# Substitution by substitution: a minibinder for an Acinetobacter protein

An arginine stood out on the target's surface, offering a positive charge near a serine and a hydrophobic stretch of phenylalanine, leucine and isoleucine. The target was the middle component of a three-component ABC system from Acinetobacter, and its partner was a 76-residue minibinder. Every structure and binding effect here was computed, so these are plausible estimates rather than measurements.

Target sequence: MNIWLNRPIEVRNLLNPAFCALNIYHAIKEYERVSGKGMPFSISLLVLPLCLHEPTSSYLLSKNRTFFLKNITNNPLIIAGLNKRVNDFNLFTIESISFLLHVNAIFIDDKGMLNTNKIKLKKLNIIGKSSQEKLKVATYLGKQLAKINDRSTIYMSLGIKP

Starting binder: SEEEAKKAAKKLKKQIKKLLKKAGSSDSAKQAAFAAIIQLLVNFIRIYFLGDELIGEILKELAKSKEFKEALKARR

The predicted pose of the binder on its target:
């Protein structure tokens, strides 16, 4: 049982498939823009557990600067329980990727990496300010993870799966 | 090794196809198949540490599968 499904309606709206897919789409798009390459699947698994975790998203909005990994790893509110949060969100991430592939918003290249197509997913104008802030964090994550562009370094730095 | 990961990815693809085929038309069986497929994909990454290239190939094939699309819809 995933505890995220038992949360108040406003949190459950953040977990709806369209919103989760939108966050992942924008993270992939920014990853491509910054790295010149598609996003590895393993990096895509990190987007939702970071951007949809309220303490993490609040911190990243206030610390939208260089030293990304140092800022994350020095914050116990972010690092504590992160491995479990990644595991809890894997279902939503894969569901989101499947949806994006189905609607042709993303494709998988010859190296097996996630890329966006030149179609536009509408911004959800009716979502609240908190949801829009999470989209900004997802985009920021795409940028910062692309700057590192090394899935092993990212995973080891975050203490996710030795 | 890379060769072991490639063999495991082919086996994983066959396991996924079998799960989708056995699910039939029942919504509850399709939901169970979807959950099992997710667990298999996650376990593959865990065992073969960041086997993204191989998972990407499997996801590409799954995106074309009508059975997987039906399981995804039944998830809701």
């Amino acid at each position: 049982m995933n505890i995220w499904l038992n949360r108040p309606i406003e949190v459950r709206n953040l977990l709806n498939p369209a919103f989760c897919a939108l966050n992942i789409y924008h993270a992939i798009k920014e990853y491509e823009r910054v790295s010149g390459k598609g996003m590895p699947f393993s990096i895509s698994l990190l987007v939702l557990p970071l951007c949809l975790h309220e303490p993490t998203s609040s911190y990243l909005l206030s610390k939208n600067r260089t030293f990304f990994l140092k800022n994350i790893t020095n914050n116990p509110l972010i690092i504590a329980g992160l491995n479990k949060r990644v595991n809890d969100f894997n279902l939503f991430t894969i569901e989101s990727i499947s949806f994006l592939l189905h609607v042709n918003a993303i494709f998988i290249d010859d190296k097996g990496m996630l890329n966006t197509n030149k179609i536009k997913l509408k911004k959800l104008n009716i979502i609240g300010k908190s949801s829009q802030e999470k989209l900004k964090v997802a985009t920021y994550l795409g940028k910062q993870l692309a700057k590192i562009n090394d899935r092993s370094t990212i995973y080891m730095s975050l203490g996710i799966k030795p | 090794s890379e060769e072991e990961a490639k063999k495991a990815a082919k086996k994983l693809k066959k396991q996924i196809k079998k799960l989708l085929k056995k699910a039939g038309s029942s919504d509850s069986a399709k939901q169970a198949a979807f959950a099992a497929i997710i667990q298999l994909l996650v376990n593959f990454i865990r065992i073969y540490f960041l086997g993204d290239e191989l998972i990407g190939e499997i996801l590409k094939e799954l995106a074309k599968s009508k059975e997987f699309k039906e399981a995804l819809k039944a998830r809701r």

In the starting model, the binder's second helix lay against target Leu91 and Ile94. Its third helix covered target Phe41 and Ile108 and brought binder Asp52 to target Ser42 and Arg151, while its fourth reached target His102. Each mutant was compared with the parent, the best design so far.

## Asparagine for Arg46, methionine for Phe49, glutamate for Leu59

With asparagine in place of Arg46, methionine in place of Phe49 and glutamate in place of Leu59, the predicted binding verdict was strongly unfavorable. The mutant could not be placed reliably on the target. Leu59 had rested against target Phe41 and Ile108, where a charge may have been costly, but its effect was not isolated.

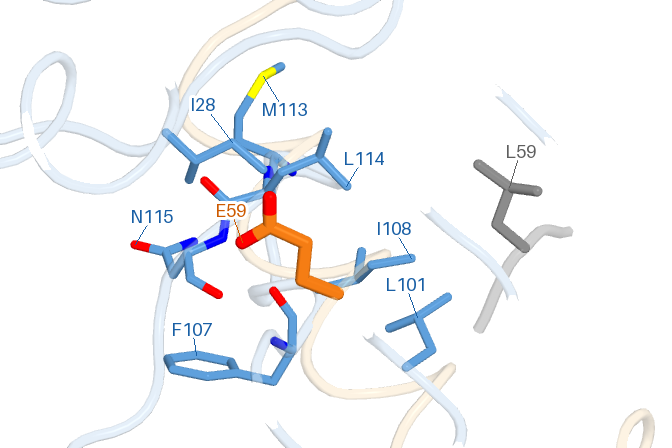
Glutamate (orange) in place of Leu59 (gray), overlaid on the parent's pose, with target residues including Leu101 and Ile108 in blue. Here and below, any dashes link polar atoms that lie close in one sampled model; a bond that most other predictions lack is treated as absent in the text.

## Methionine for Leu50

With methionine in place of Leu50, the modelled grip tightened, and this mutant became the parent. Both loop side chains only grazed target Arg151, leaving the gain unexplained locally. Elsewhere, binder Lys69 gained a hydrogen bond to target His102.

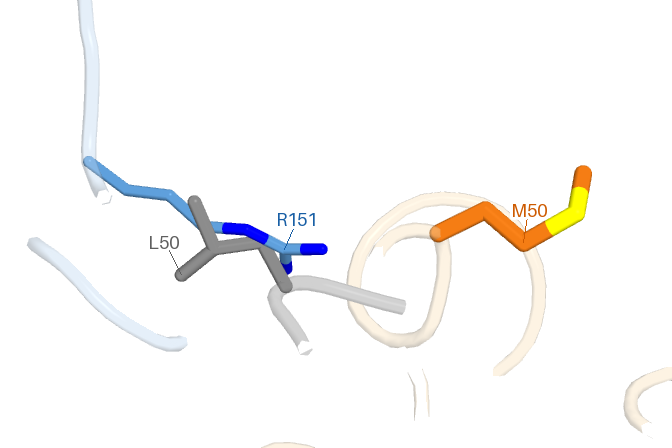
Methionine in place of Leu50 near target Arg151, with the old binder overlaid on the new pose.

## Proline for Phe49

With proline in place of Phe49, predicted affinity improved, and the substitution was kept. Phenylalanine had touched target Ser152 and made a backbone hydrogen bond to target Arg151, which proline merely brushed. Those losses did not explain the gain; perhaps proline's ring usefully stiffened the loop.

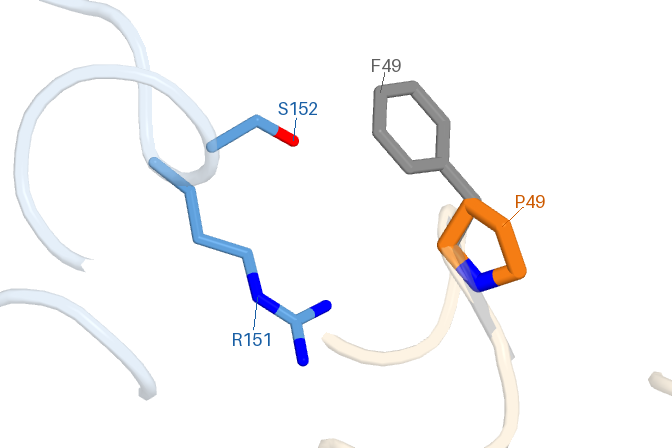
Proline in place of Phe49, beside target Arg151 and Ser152.

## Valine for Ile45, phenylalanine for Leu72

For valine in place of Ile45 and phenylalanine in place of Leu72, the computed verdict was favorable, and both were carried forward. On the second helix, the smaller valine kept target Phe41 and a backbone hydrogen bond to target Arg151 but left Ser42. On the fourth, phenylalanine met target Glu95 as leucine had. Binder Asp52 also regained its salt bridge to target Arg151, though neither substitution could be credited alone.

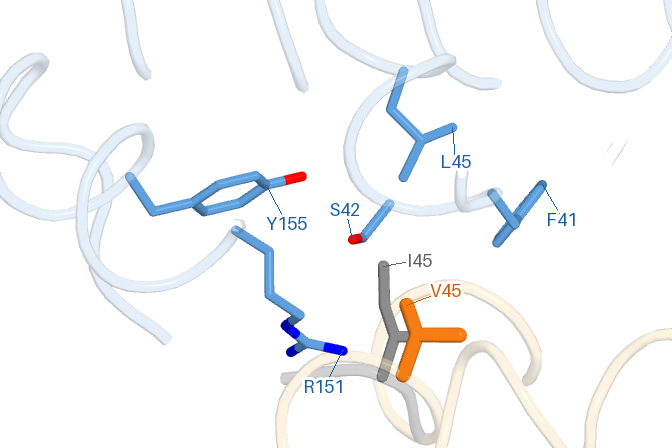
Valine in place of Ile45, near target Phe41, Ser42 and Arg151.

## Glutamates for Gln39, Arg46 and Gly51

With glutamate in place of each of Gln39, Arg46 and Gly51, the predicted grip tightened, giving a new parent. Glu39 reached target Asn2, where glutamine had lacked a steady partner. Position 46 moved from target Pro162 to Asn87, and Glu51 made no lasting contact. The whole binder shifted, bringing its Val42 against target Leu91 and its Val45 against target Leu45, so the benefit may have come from reseating the helix.

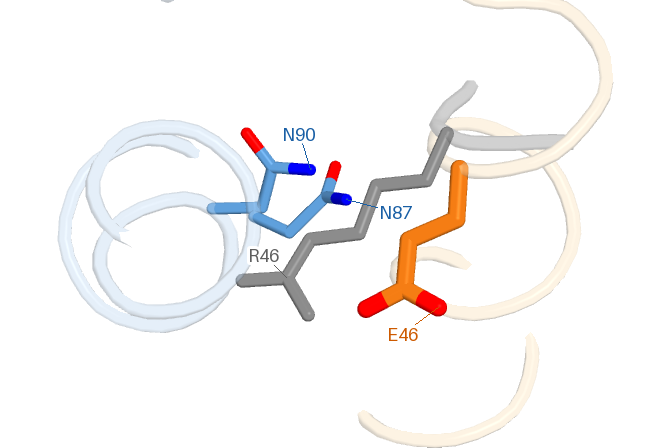
Glutamate in place of Arg46 near target Asn87 and Asn90, with the old binder overlaid on the new pose.

## Serine for Arg76

With serine in place of Arg76, predicted affinity held steady, and the parent stayed. Neither side chain, at the binder's very end, engaged the target consistently.

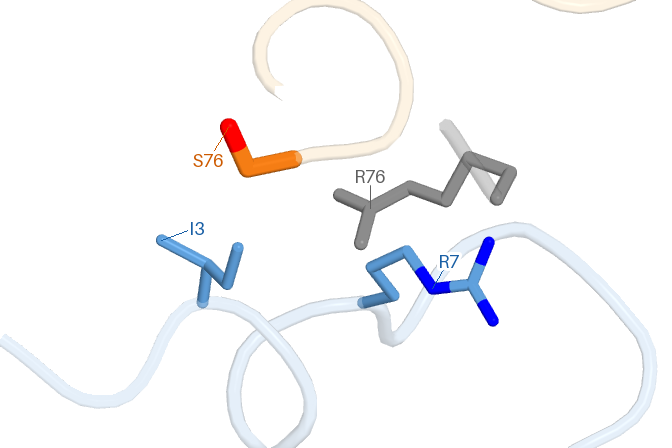
Serine in place of Arg76, with target Ile3 and Arg7 and the old binder overlaid on the new pose.

## Glutamate for Lys73

For glutamate in place of Lys73, the modelled verdict was neutral, and lysine stayed. Both lay against target His102, and glutamate added a hydrogen bond to it. That bond may have only repaid the cost of shedding water.

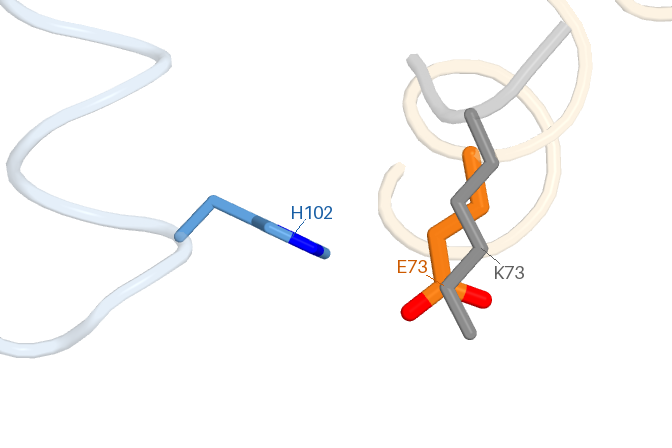
Glutamate in place of Lys73, beside target His102.

## Tyrosine for Asp52

With tyrosine in place of Asp52, the predicted grip loosened sharply, and no dependable binding arrangement emerged. Aspartate had hydrogen-bonded to the backbone and side chain of target Ser42 while forming a salt bridge with target Arg151. A bulky, neutral ring presumably could not reproduce that compact network.

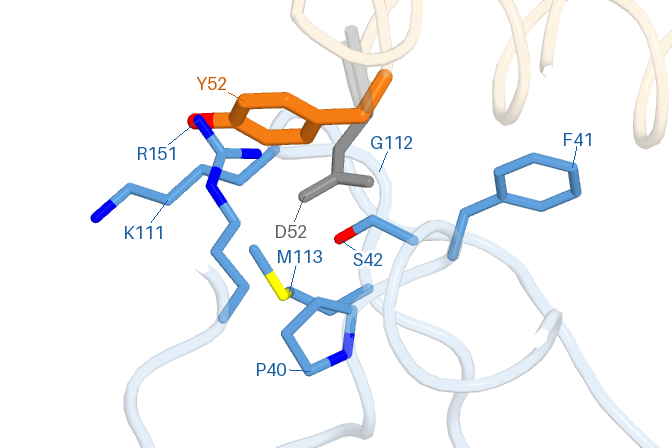
Tyrosine in place of Asp52, overlaid on the parent's pose near target Ser42, Gly112 and Arg151.

## Tyrosine for Val45

With tyrosine in place of Val45, computed affinity declined. Valine had nestled among target Phe41, Leu45 and Ile94. Tyrosine lost Ile94 but reached target Ser42 and Pro162 and hydrogen-bonded to target Tyr155. Meanwhile, binder Val42 and Glu46 lost contacts, suggesting that the large ring disturbed its own helix's fit.

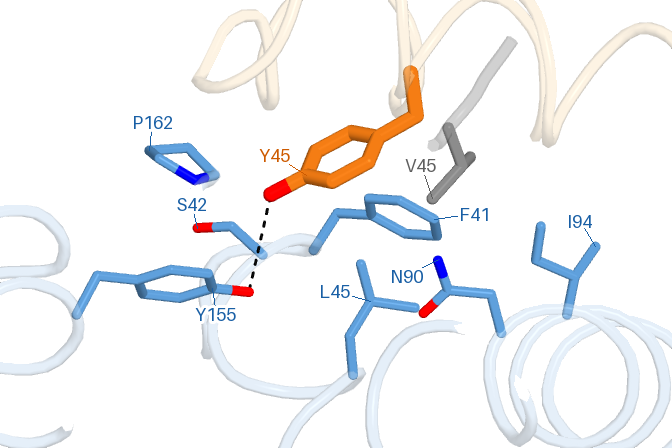
Tyrosine in place of Val45, among target Phe41, Leu45, Ile94 and Tyr155.

## Arginine for Lys60

For arginine in place of Lys60, the predicted verdict was neutral, leaving the parent unchanged. This third-helix position still leaned on target Ile108, but traded a salt bridge with target Asp110 for a hydrogen bond to the backbone of target Asp109, apparently an even exchange.

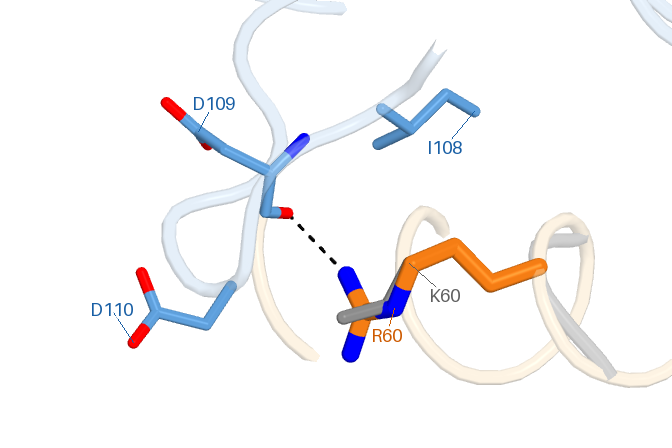
Arginine in place of Lys60, beside target Ile108, Asp109 and Asp110.

## Glycine for Met50

With glycine in place of Met50, the modelled grip loosened. By now, methionine lay against target Arg151, Ser152, Tyr155 and Pro162, with a backbone hydrogen bond to Arg151. Glycine only skimmed the surface, and binder Asp52 lost its salt bridge. Methionine probably both filled space and steadied the loop.

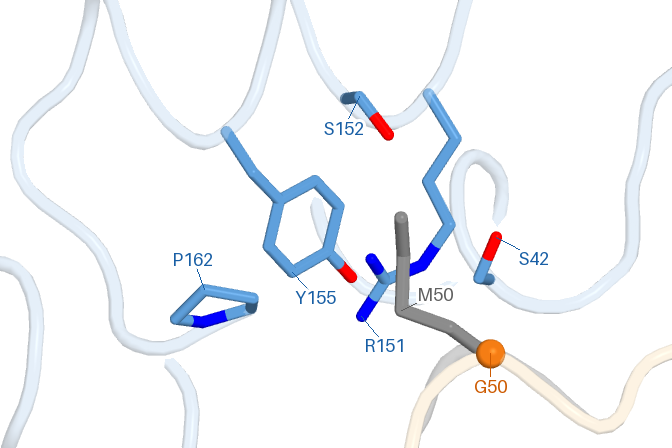
Glycine in place of Met50, near target Arg151, Ser152, Tyr155 and Pro162.

## Tyrosine for Lys60

With tyrosine in place of Lys60, expected affinity declined. Contact with target Ile108 survived, but the salt bridge to target Asp110 disappeared. Unlike arginine, tyrosine supplied no replacement polar bond, a plausible reason for the difference.

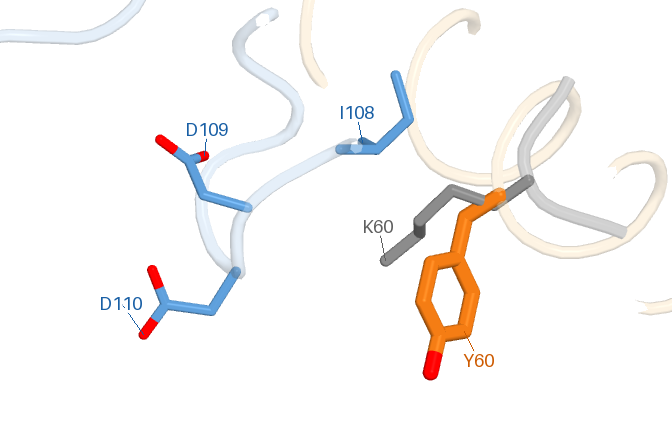
Tyrosine in place of Lys60, beside target Ile108, Asp109 and Asp110.

## Tyrosine for Phe68

For tyrosine in place of Phe68, the computed verdict was neutral, and phenylalanine stayed. The added hydroxyl turned a glancing contact between the fourth helix and target Ser98 into a hydrogen bond, without evident benefit.

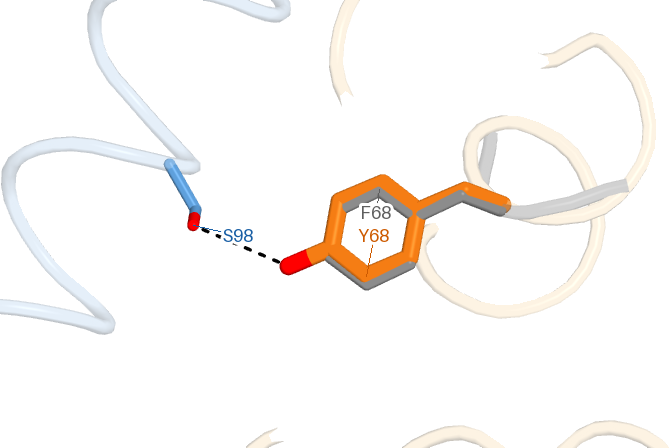
Tyrosine in place of Phe68, beside target Ser98.

## Phenylalanine for Glu46, glutamate for Asp52

With phenylalanine in place of Glu46 and glutamate in place of Asp52, the predicted grip loosened greatly. Phe46 still touched target Asn87, and Glu52 kept the salt bridge to target Arg151 and a hydrogen bond to target Ser42. However, the bond to that serine's backbone vanished, as did binder Met50's backbone bond to Arg151. Glutamate may have been one carbon too long, although phenylalanine could have shared the blame.

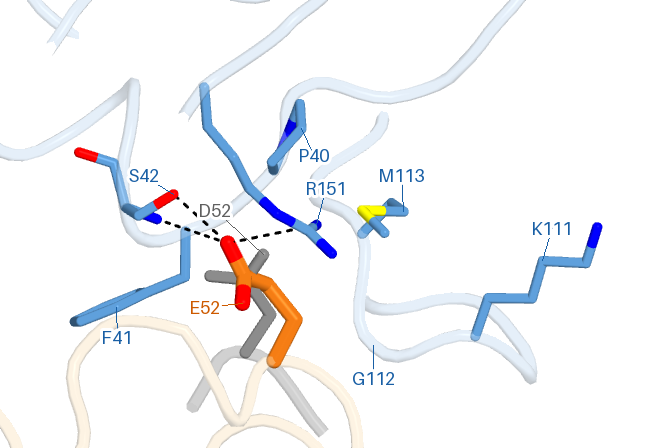
Glutamate in place of Asp52, near target Phe41, Ser42 and Arg151.

## Aspartate for Lys60, proline for Ala63

With aspartate in place of Lys60 and proline in place of Ala63, modelled affinity fell steeply. Aspartate hardly reached target Ile108 and lost the salt bridge to target Asp110, which it might have repelled. Proline still touched target Leu101, but may have strained the third helix because it lacks a backbone hydrogen-bond donor. Either could have been responsible.

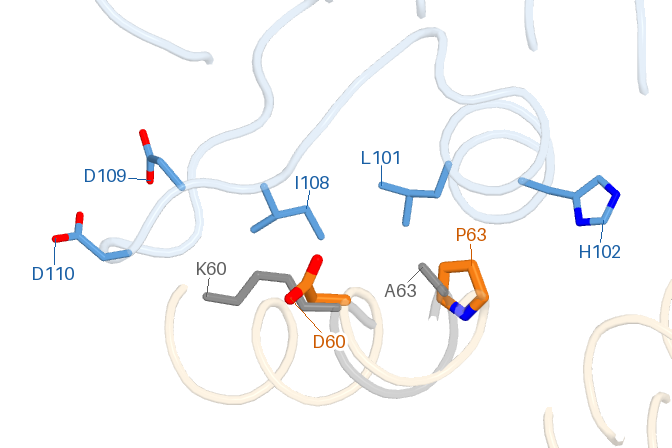
Aspartate in place of Lys60 and proline in place of Ala63, near target Leu101, Ile108 and Asp110.

## Methionine for Ala63

For methionine in place of Ala63, the predicted verdict was neutral, so alanine stayed. The longer side chain kept target Leu101 and reached target His102, while binder Lys73 lost that histidine. There seemed to be room here, but no reward for filling it.

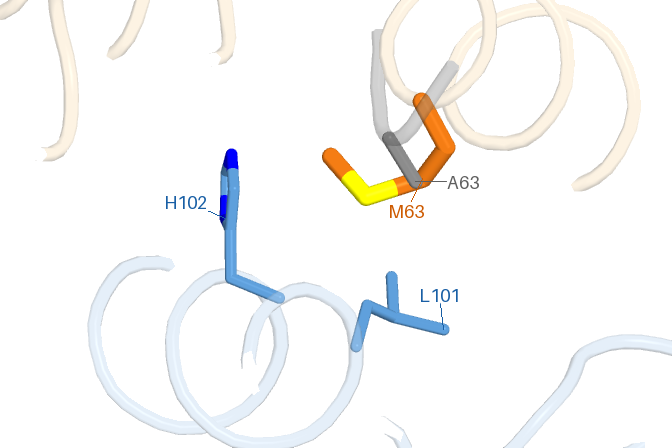
Methionine in place of Ala63, beside target Leu101 and His102.

## Phenylalanine for Glu39, tyrosine for Ile55

With phenylalanine in place of Glu39 and tyrosine in place of Ile55, the computed grip loosened. Position 39 lost target Asn2, while Tyr55 met target Phe41 as isoleucine had. Contacts around binder Asp52 also rearranged, perhaps through crowding, but the two substitutions' effects could not be separated.

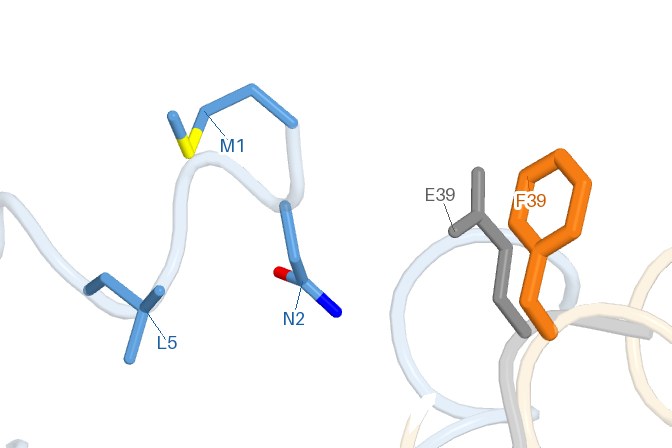
Phenylalanine in place of Glu39, near target Met1, Asn2 and Leu5.

## Leucine for Ile38, alanines for Val42 and Glu53

With leucine in place of Ile38 and alanine in place of both Val42 and Glu53, predicted affinity held steady, and none was adopted. Leu38 retained target Leu91 and Glu95, and Ala53 retained target Lys111. Ala42 kept target Leu91 but lost Asn90 and Ile94. Gains elsewhere, including a salt bridge from binder Arg75 to target Glu95, may have compensated.

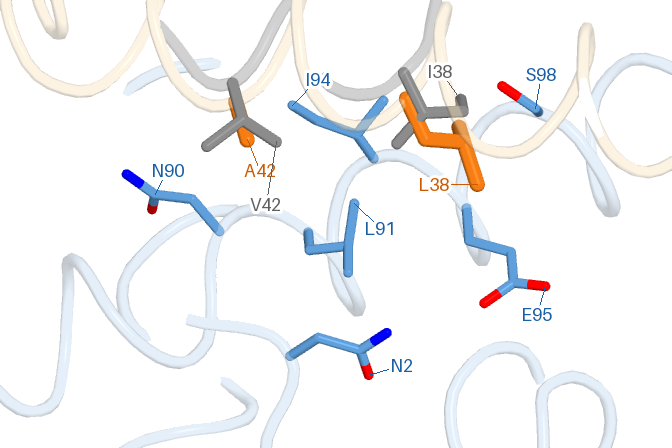
Leucine in place of Ile38 and alanine in place of Val42, near target Asn90, Leu91, Ile94 and Glu95.

## Threonine for Glu46, arginine for Leu59, tyrosine for Lys60

For threonine in place of Glu46, arginine in place of Leu59 and tyrosine in place of Lys60, the modelled verdict was neutral, and the parent stood. Thr46 kept target Asn87 and added a hydrogen bond to target Asn90. Arg59 kept target Phe41, left Ile108 and hydrogen-bonded to target Ser98. Tyr60 again lacked the bridge to target Asp110. Since tyrosine alone had hurt, one or both companions apparently offset it.

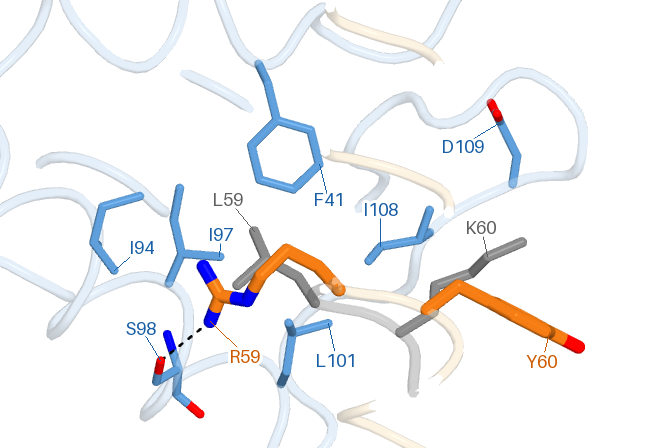
Arginine in place of Leu59 and tyrosine in place of Lys60, near target Phe41, Ser98 and Ile108.

## The resulting design

The best design carried Glu39, Val45, Glu46, Pro49, Met50, Glu51 and Phe72, and was predicted to bind far better than the start, with a confidently modelled interface.

Final binder: SEEEAKKAAKKLKKQIKKLLKKAGSSDSAKQAAFAAIIELLVNFVEIYPMEDELIGEILKELAKSKEFKEAFKARR

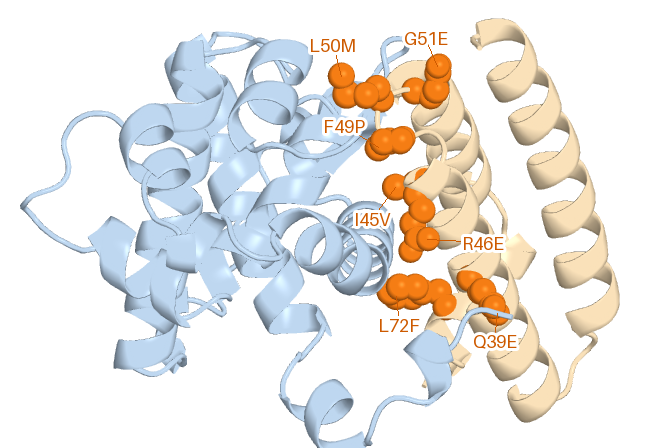
The final complex, with the target pale blue, the binder pale orange and the substituted side chains as orange spheres.

## What this target wanted

The predictions favored a short acidic side chain, aspartate, at binder position 52, joining target Ser42 and Arg151. Before it, they favored proline at 49 and methionine at 50, forming a loop against target Tyr155 and Pro162.

Aliphatic binder residues at 45, 55 and 59 surrounded target Phe41, while those at 38, 41 and 42 covered target Leu91 and Ile94. Binder Phe72 ended up against target Ser98, Phe99 and His102. Binder position 60 suited lysine or arginine, long enough to cross target Ile108 and make a polar bond. The glutamates at 39, 46 and 51 helped as a group.

The predictions argued against tyrosine at binder position 45 or 52, glycine at 50, and tyrosine alone at 60. Glutamate at 52 or 59, aspartate at 60, proline at 63 and aromatic rings at 39 or 55 were also suspect, though each was tested only alongside other substitutions.